Student: What is the target?

Tutor: A 4Fe4S-binding SPASM domain-containing protein from Alphaproteobacteria, possibly just one domain of it.

Student: The target sequence is: MVLDANSVFTSRSEDKLQDTLRYLAENFEFDNLSVTYARGDIRDPSLLASSEERYIQVNDYLESVRRGKEGRFLYPLWRAVRDVSRENLIRTVFHDEFVTPCVAGRKLVVVGETGEVYPCEILDRPMGNLRDHDFNLPQLMAKSENTELRRWIVESQCKCSFECALGANVVWNKSTYPRMLRSAIRNIGKD

The starting design, a 63-residue minibinder, is: ARSSDPGNVRIYESRFGDRRRIRLEGPDGFIIYLRFSIDRDSLEDQRKLLRILLKEVRELRDL

Folding the sequences together gives this model.
Amino acid sequence: MVLDANSVFTSRSEDKLQDTLRYLAENFEFDNLSVTYARGDIRDPSLLASSEERYIQVNDYLESVRRGKEGRFLYPLWRAVRDVSRENLIRTVFHDEFVTPCVAGRKLVVVGETGEVYPCEILDRPMGNLRDHDFNLPQLMAKSENTELRRWIVESQCKCSFECALGANVVWNKSTYPRMLRSAIRNIGKD
Amino acid sequence: ARSSDPGNVRIYESRFGDRRRIRLEGPDGFIIYLRFSIDRDSLEDQRKLLRILLKEVRELRDL
């Protein structure tokens, strides 16, 4: 069984988040303990004002307590994907930089409980509803409107703080591979 | 490569407030995120949708 917990990084939680994560790490045996940058349906824009230094500190702490390092097949590479994804988030959120084309809608989708399909959790650009397509996801995704949406995502240089898409963007964009390799080599000696 | 591993779907679940997120990762690297309400009386519909998408994610390769 894989046990994961995730906390949200906001301007209101950033000061106490490390204490919360320490409590979780000390009292439970999580396989993955993570932090998500606040995004999407934020109703109070002031929650988006976050310290880059605090975000880095929290993530450095999480790496120092992360379990299951030994014996993990391809751990240096798996950690490298996390490292590069986090670097890309920092560049995007705190430095307003476009880093990679986004593979949302092509290599990942988000599905709501009503069957509504979206390319990611940020864009309010629905791709359709599975109930209208007899739950045939490939057919829904193949609609010409969705081909145009995926093209728009790439051509508009869409960028965001959605960490799951950032991980996919690292895996599916060759431009990140030198940084991934450098990070993986750096990670070999850490266990 | 991944065409030689037809049965492996990775399933991750996490909770965000009043929502649960389930990540289905298929053998060819396609990812489906399910965003469900925790306190929904449509739990059976959520289970049906999950079962269907587990099947679909195994076959998804590209667009």

Where do they meet?

Tutor: The binder's third strand pairs with the target's backbone from Lys107 to Glu113, and its helix lies near the target's Phe135 to Pro138. All structures here are modelled, and all outcomes are predictions drawn from them, not measurements. The best design so far is our template.

Student: Does F30Y with E56K reduce affinity?

Tutor: Yes, predicted affinity falls sharply. The binder's Phe30 nestles among the target's Arg106, Lys107, Leu108, Val109 and Met141, while Glu56 grazes the Phe135 region. The mutant has no reliable placement, and neither change can be blamed alone.

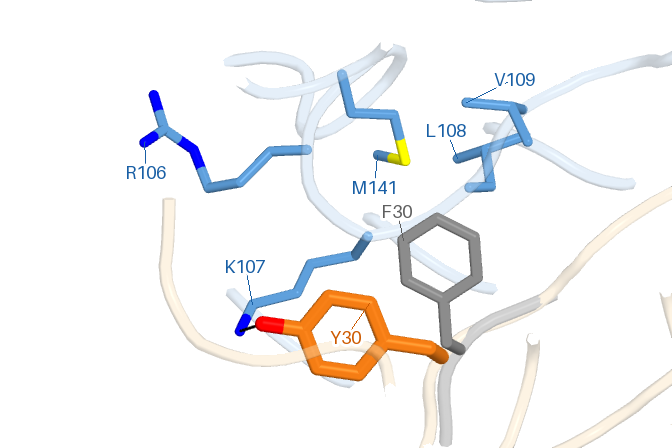
F30Y beside the target's Arg106 to Val109 and Met141, with the old side chain gray, the new orange and target residues blue. The close-ups each come from a single predicted structure, whose polar contacts are dashed; the description keeps to bonds found in a majority of the models.

Student: Briefly: S37D and binding?

Tutor: It is predicted to impair it. The binder's Ser37 hydrogen-bonds to the target's Glu113. The mutant's position is uncertain, but aspartate would plausibly repel that glutamate.

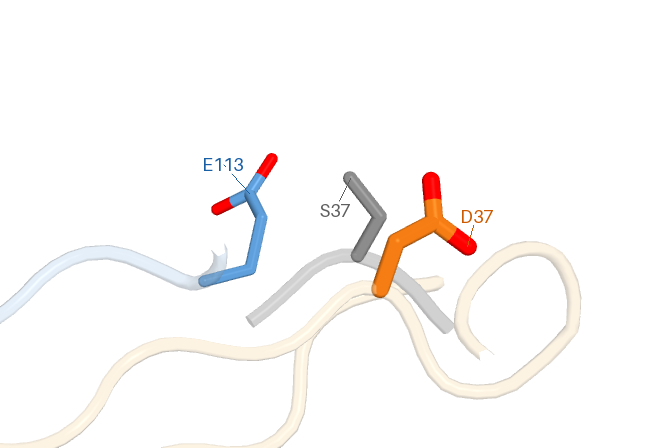
S37D beside the target's Glu113.

Student: Would I52M hurt the binder's grip?

Tutor: Yes, the expected weakening is large. Ile52, on the binder's helix, rests against the target's Phe135. No dependable complex emerges with methionine; perhaps a compact, branched side chain fits better.

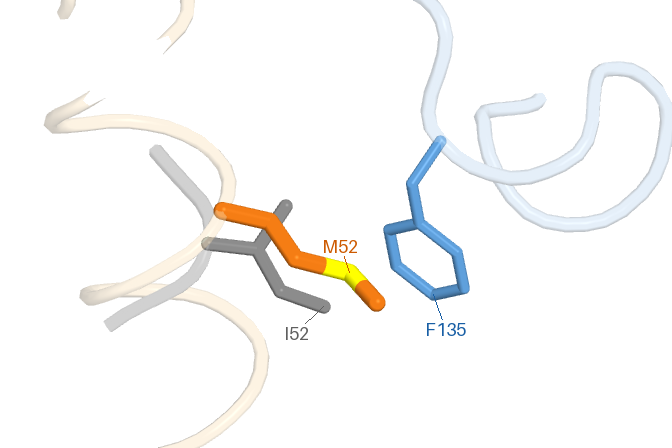
I52M beside the target's Phe135.

Student: Does F36Y show enhanced affinity over the template?

Tutor: No, computed affinity is diminished. Either ring at this strand position lies against the target's Glu113. The binder's Arg35 gains a salt bridge to Glu121, but its Gln46 loses a hydrogen bond to Glu113, so the hydroxyl may disturb its surroundings.

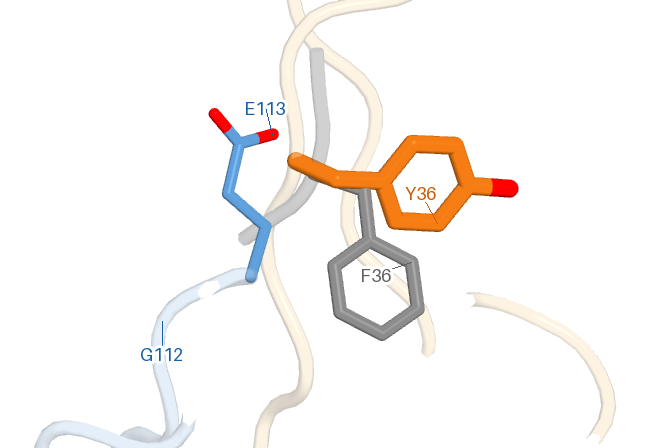
F36Y beside the target's Gly112 and Glu113.

Student: Does Y33Q do anything to binding at all?

Tutor: Not really, it's predicted to be neutral. The binder's Tyr33 covers the target's Leu108, Val110, Phe162 and Cys164. Glutamine gives that up but keeps the backbone bonds to Val109 and Val111 and hydrogen-bonds to Glu121, which may compensate.

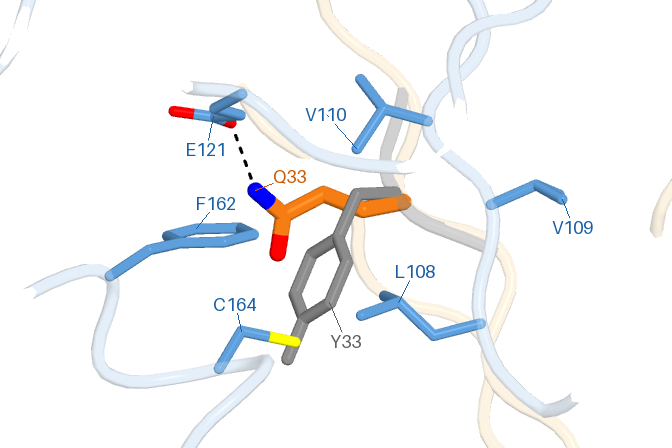
Y33Q among the target's Leu108, Val110, Glu121, Phe162 and Cys164.

Student: How would you categorise E13S with F30Y?

Tutor: Strongly affinity-reducing, by prediction. Glu13, on the binder's first strand, only brushes the target's Asp4, whereas Phe30 is well surrounded. Both mutants carrying Tyr30 lack a trustworthy placement, casting suspicion on its hydroxyl without isolating it.

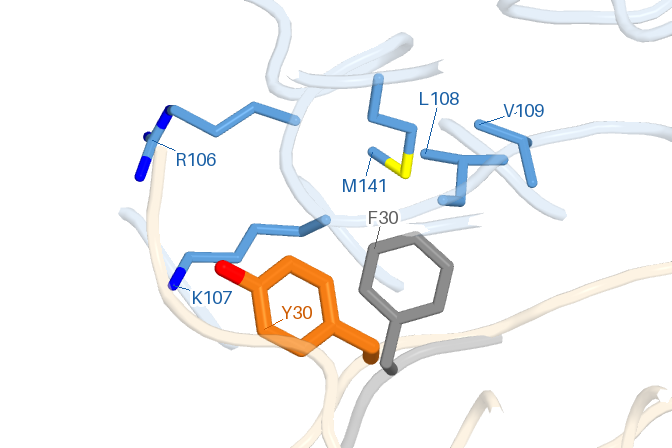
F30Y beside the target's Arg106 to Val109 and Met141.

Student: Does Y12H with I31Q reduce affinity?

Tutor: Yes, modelled affinity drops steeply. The binder's Tyr12 skims the target's Asp4; its Ile31 pairs with Lys107 and Val109 and touches Leu108. The complex becomes uncertain. Losing a branched, strand-favoring residue might loosen the pairing, though His12 could contribute.

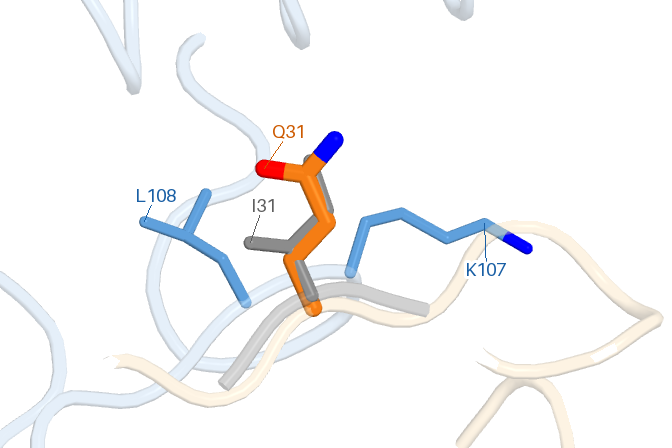
I31Q beside the target's Lys107 and Leu108.

Student: Briefly: R40H with L53M?

Tutor: No real predicted effect. The binder's loop position 40 makes no lasting contact either way. On its helix, Leu53 touches the target's Val111, while methionine reaches Leu130, an exchange of nonpolar partners. The binder's Ser37 and Gln46 lose their bonds to Glu113, apparently without net cost.

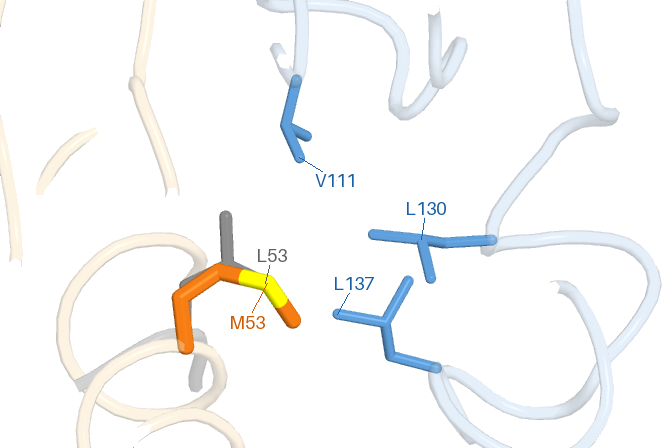
L53M beside the target's Val111, Leu130 and Leu137.

Student: Would R61D hurt the grip?

Tutor: Yes, severely, in the prediction. Arg61, in the binder's tail, has no lasting target contact, yet the mutant cannot be placed reliably. The contacts don't explain this.

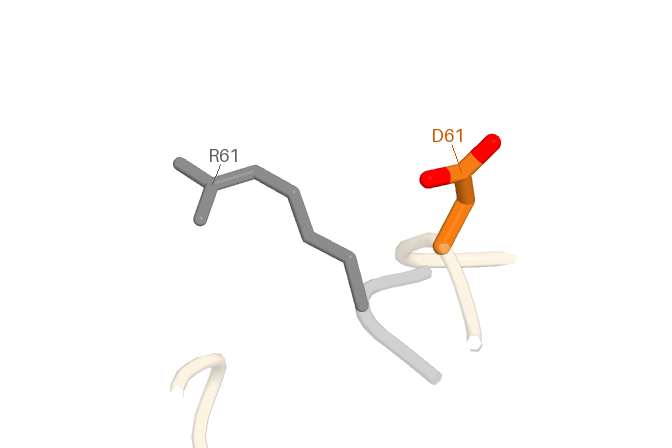
R61D, with no target residue close enough to draw.

Student: Does Y12F with L49M enhance affinity?

Tutor: No, expected affinity is diminished. The binder's position 12 loses its faint touch on the target's Asp4. On the helix, Met49 keeps the target's Phe135 but trades Glu113 for Gly115, and the binder's Leu34 leaves Val111. Either change could be responsible.

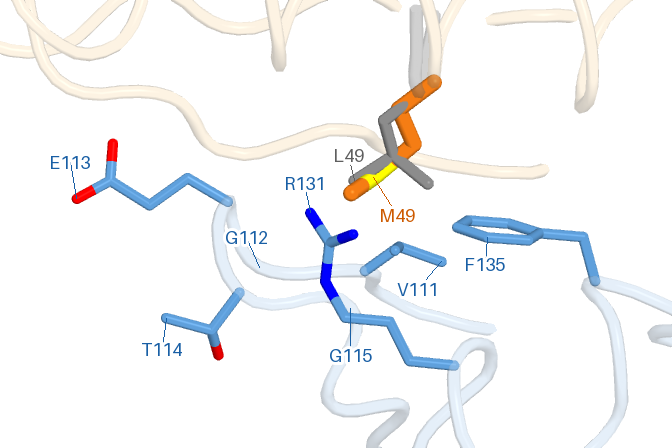
L49M near the target's Glu113, Gly115 and Phe135.

Student: Does F36Y with E56K do anything?

Tutor: Yes, it greatly weakens predicted binding. The binder's Phe36 adjoins the target's Glu113, and Glu56 borders the Phe135 region, but the mutant's contacts are uncertain. F36Y alone costs less, suggesting that Lys56 adds harm.

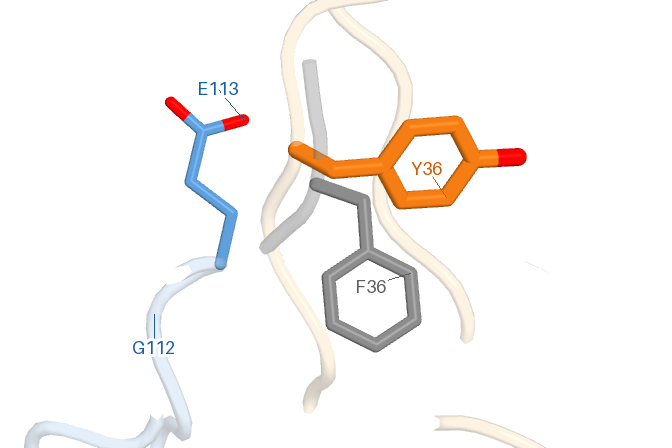
F36Y beside the target's Gly112 and Glu113.

Student: And the category for D28N?

Tutor: Affinity-enhancing, as computed, so it becomes the template. Both residues in this binder loop only graze the target's Trp172, and the binder's Ile31 loses contact with Leu108. Removing a charge may help, but the contacts offer no explanation.

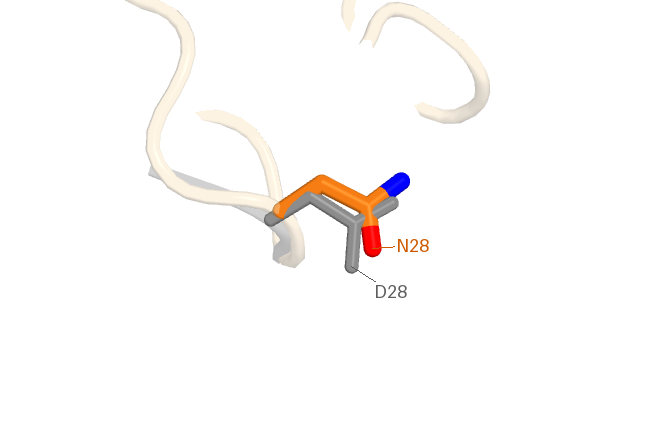
D28N, with no target residue close enough to draw.

Student: Does F36M with L60N reduce affinity?

Tutor: Yes, predicted affinity decreases. The binder's Phe36 lies against the target's Gly112 and Glu113, while methionine hardly reaches Glu113. In the tail, Leu60 covers the target's Leu137 and Pro138, which polar asparagine abandons. Either loss could matter.

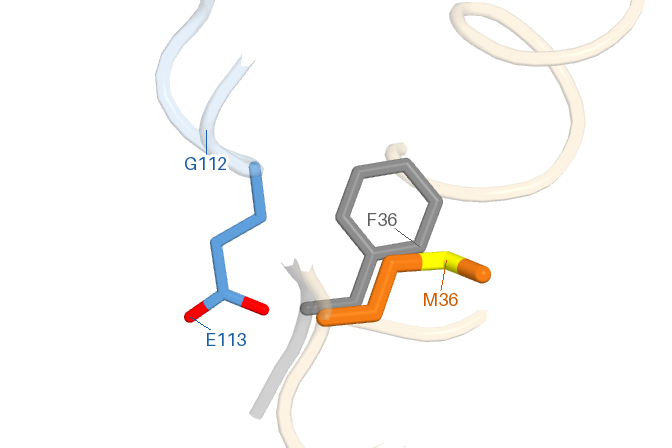
F36M beside the target's Gly112 and Glu113.

Student: Briefly: E59V with L60M?

Tutor: The pair improves modelled binding and joins Asn28 in the template. At the end of the binder's helix, Glu59 has no lasting contact, while valine brushes the target's Pro138. Met60 keeps Leu137 and Pro138 and also reaches Met141. Broader nonpolar coverage may help, though the credit cannot be divided.

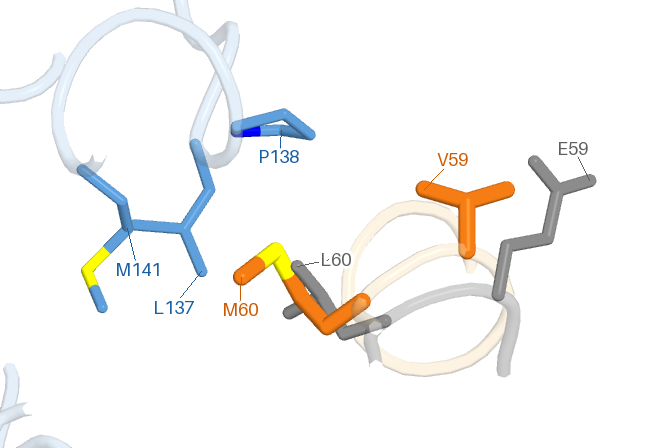
L60M and E59V near the target's Leu137, Pro138 and Met141.

Student: Would L49Y hurt the grip?

Tutor: Yes, it is expected to weaken binding. Tyrosine keeps leucine's contacts with the target's Glu113 and Phe135, and adds hydrogen bonds to Arg131 and the backbone of Thr114 and Gly115. The binder's Gln46 loses its bond to Glu113, but that hardly explains the result. More contacts need not mean a better fit.

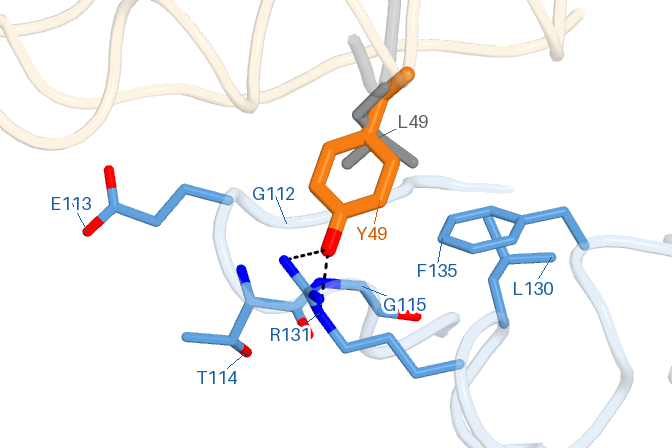
L49Y among the target's Glu113, Thr114, Gly115, Arg131 and Phe135.

Student: Does L50R with E56Q show enhanced affinity?

Tutor: Yes, predicted affinity is enhanced, and both enter the template. On the binder's helix, position 50 stays clear of the target. Glu56 hydrogen-bonds to the target's Leu137 backbone, while glutamine bonds to Phe135's backbone too, plausibly because an amide can both donate and accept. The binder's Asp45 also gains a salt bridge to Arg131, although Met60 leaves Met141. Neither change is tested alone.

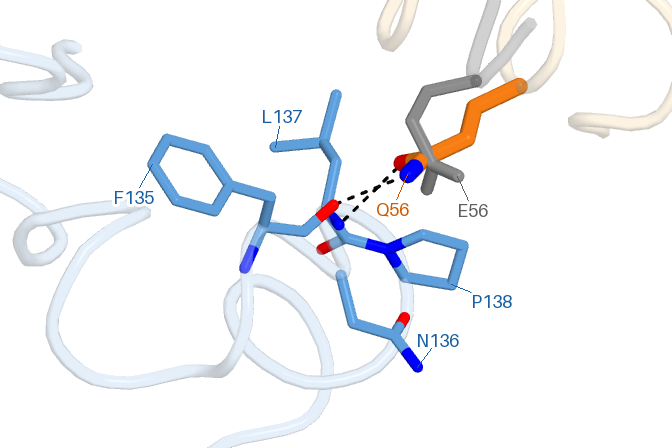
E56Q beside the target's Phe135 to Pro138.

Student: Does F30Q with Q46N do anything?

Tutor: Yes, it weakens computed binding. The binder's Gln30 bonds to the target's Arg106 backbone and touches Lys107, but gives up Leu108, Val109 and Met141. Helix position 46 only skims Glu113 either way, so lost nonpolar packing is the likelier cause.

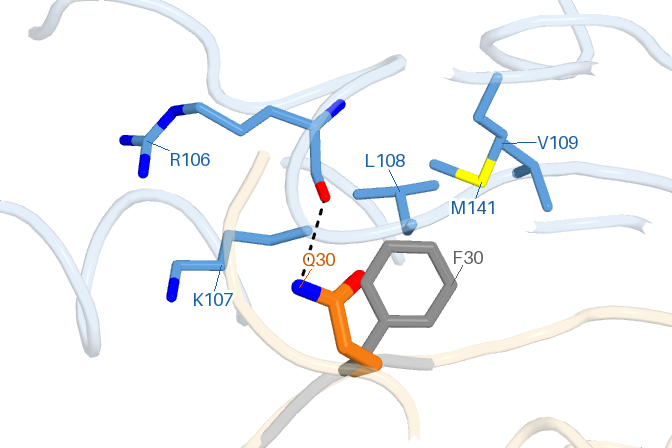
F30Q beside the target's Arg106 to Val109 and Met141.

Student: Which design is best overall?

Tutor: The one carrying D28N, L50R, E56Q, E59V and L60M, with a confidently modelled interface and far better predicted binding than the start: ARSSDPGNVRIYESRFGDRRRIRLEGPNGFIIYLRFSIDRDSLEDQRKLRRILLKQVRVMRDL

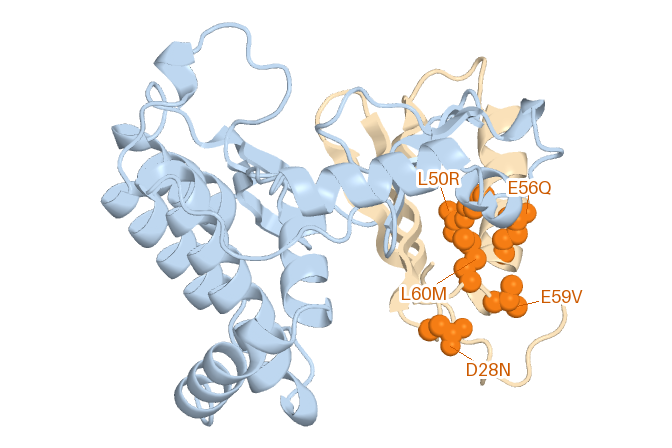
The final complex, target pale blue and binder pale orange, with side chains that differ from the start as orange spheres.

Student: What does this target want from a binder?

Tutor: The predictions favor backbone pairing through the binder's Ile31, Tyr33 and Arg35, with glutamine tolerated at 33. Along that strand they favor phenylalanine at 30 against the target's Val109 and Met141, and Phe36 and Ser37 beside the target's Glu113.

On the helix, they favor Leu49 and Ile52 against the target's Phe135, leucine or methionine at 53, and a neutral amide at 56 facing the target's backbone. Just beyond, a nonpolar residue at 60 covers the target's Leu137 and Pro138. Asn28 is preferred too, for unclear reasons.

They disfavor aspartate at 37 or 61, tyrosine at 36 or 49, and methionine at 52. On the weaker evidence of paired changes, they also disfavor lysine at 56 and more polar residues at 30, 31 or 60.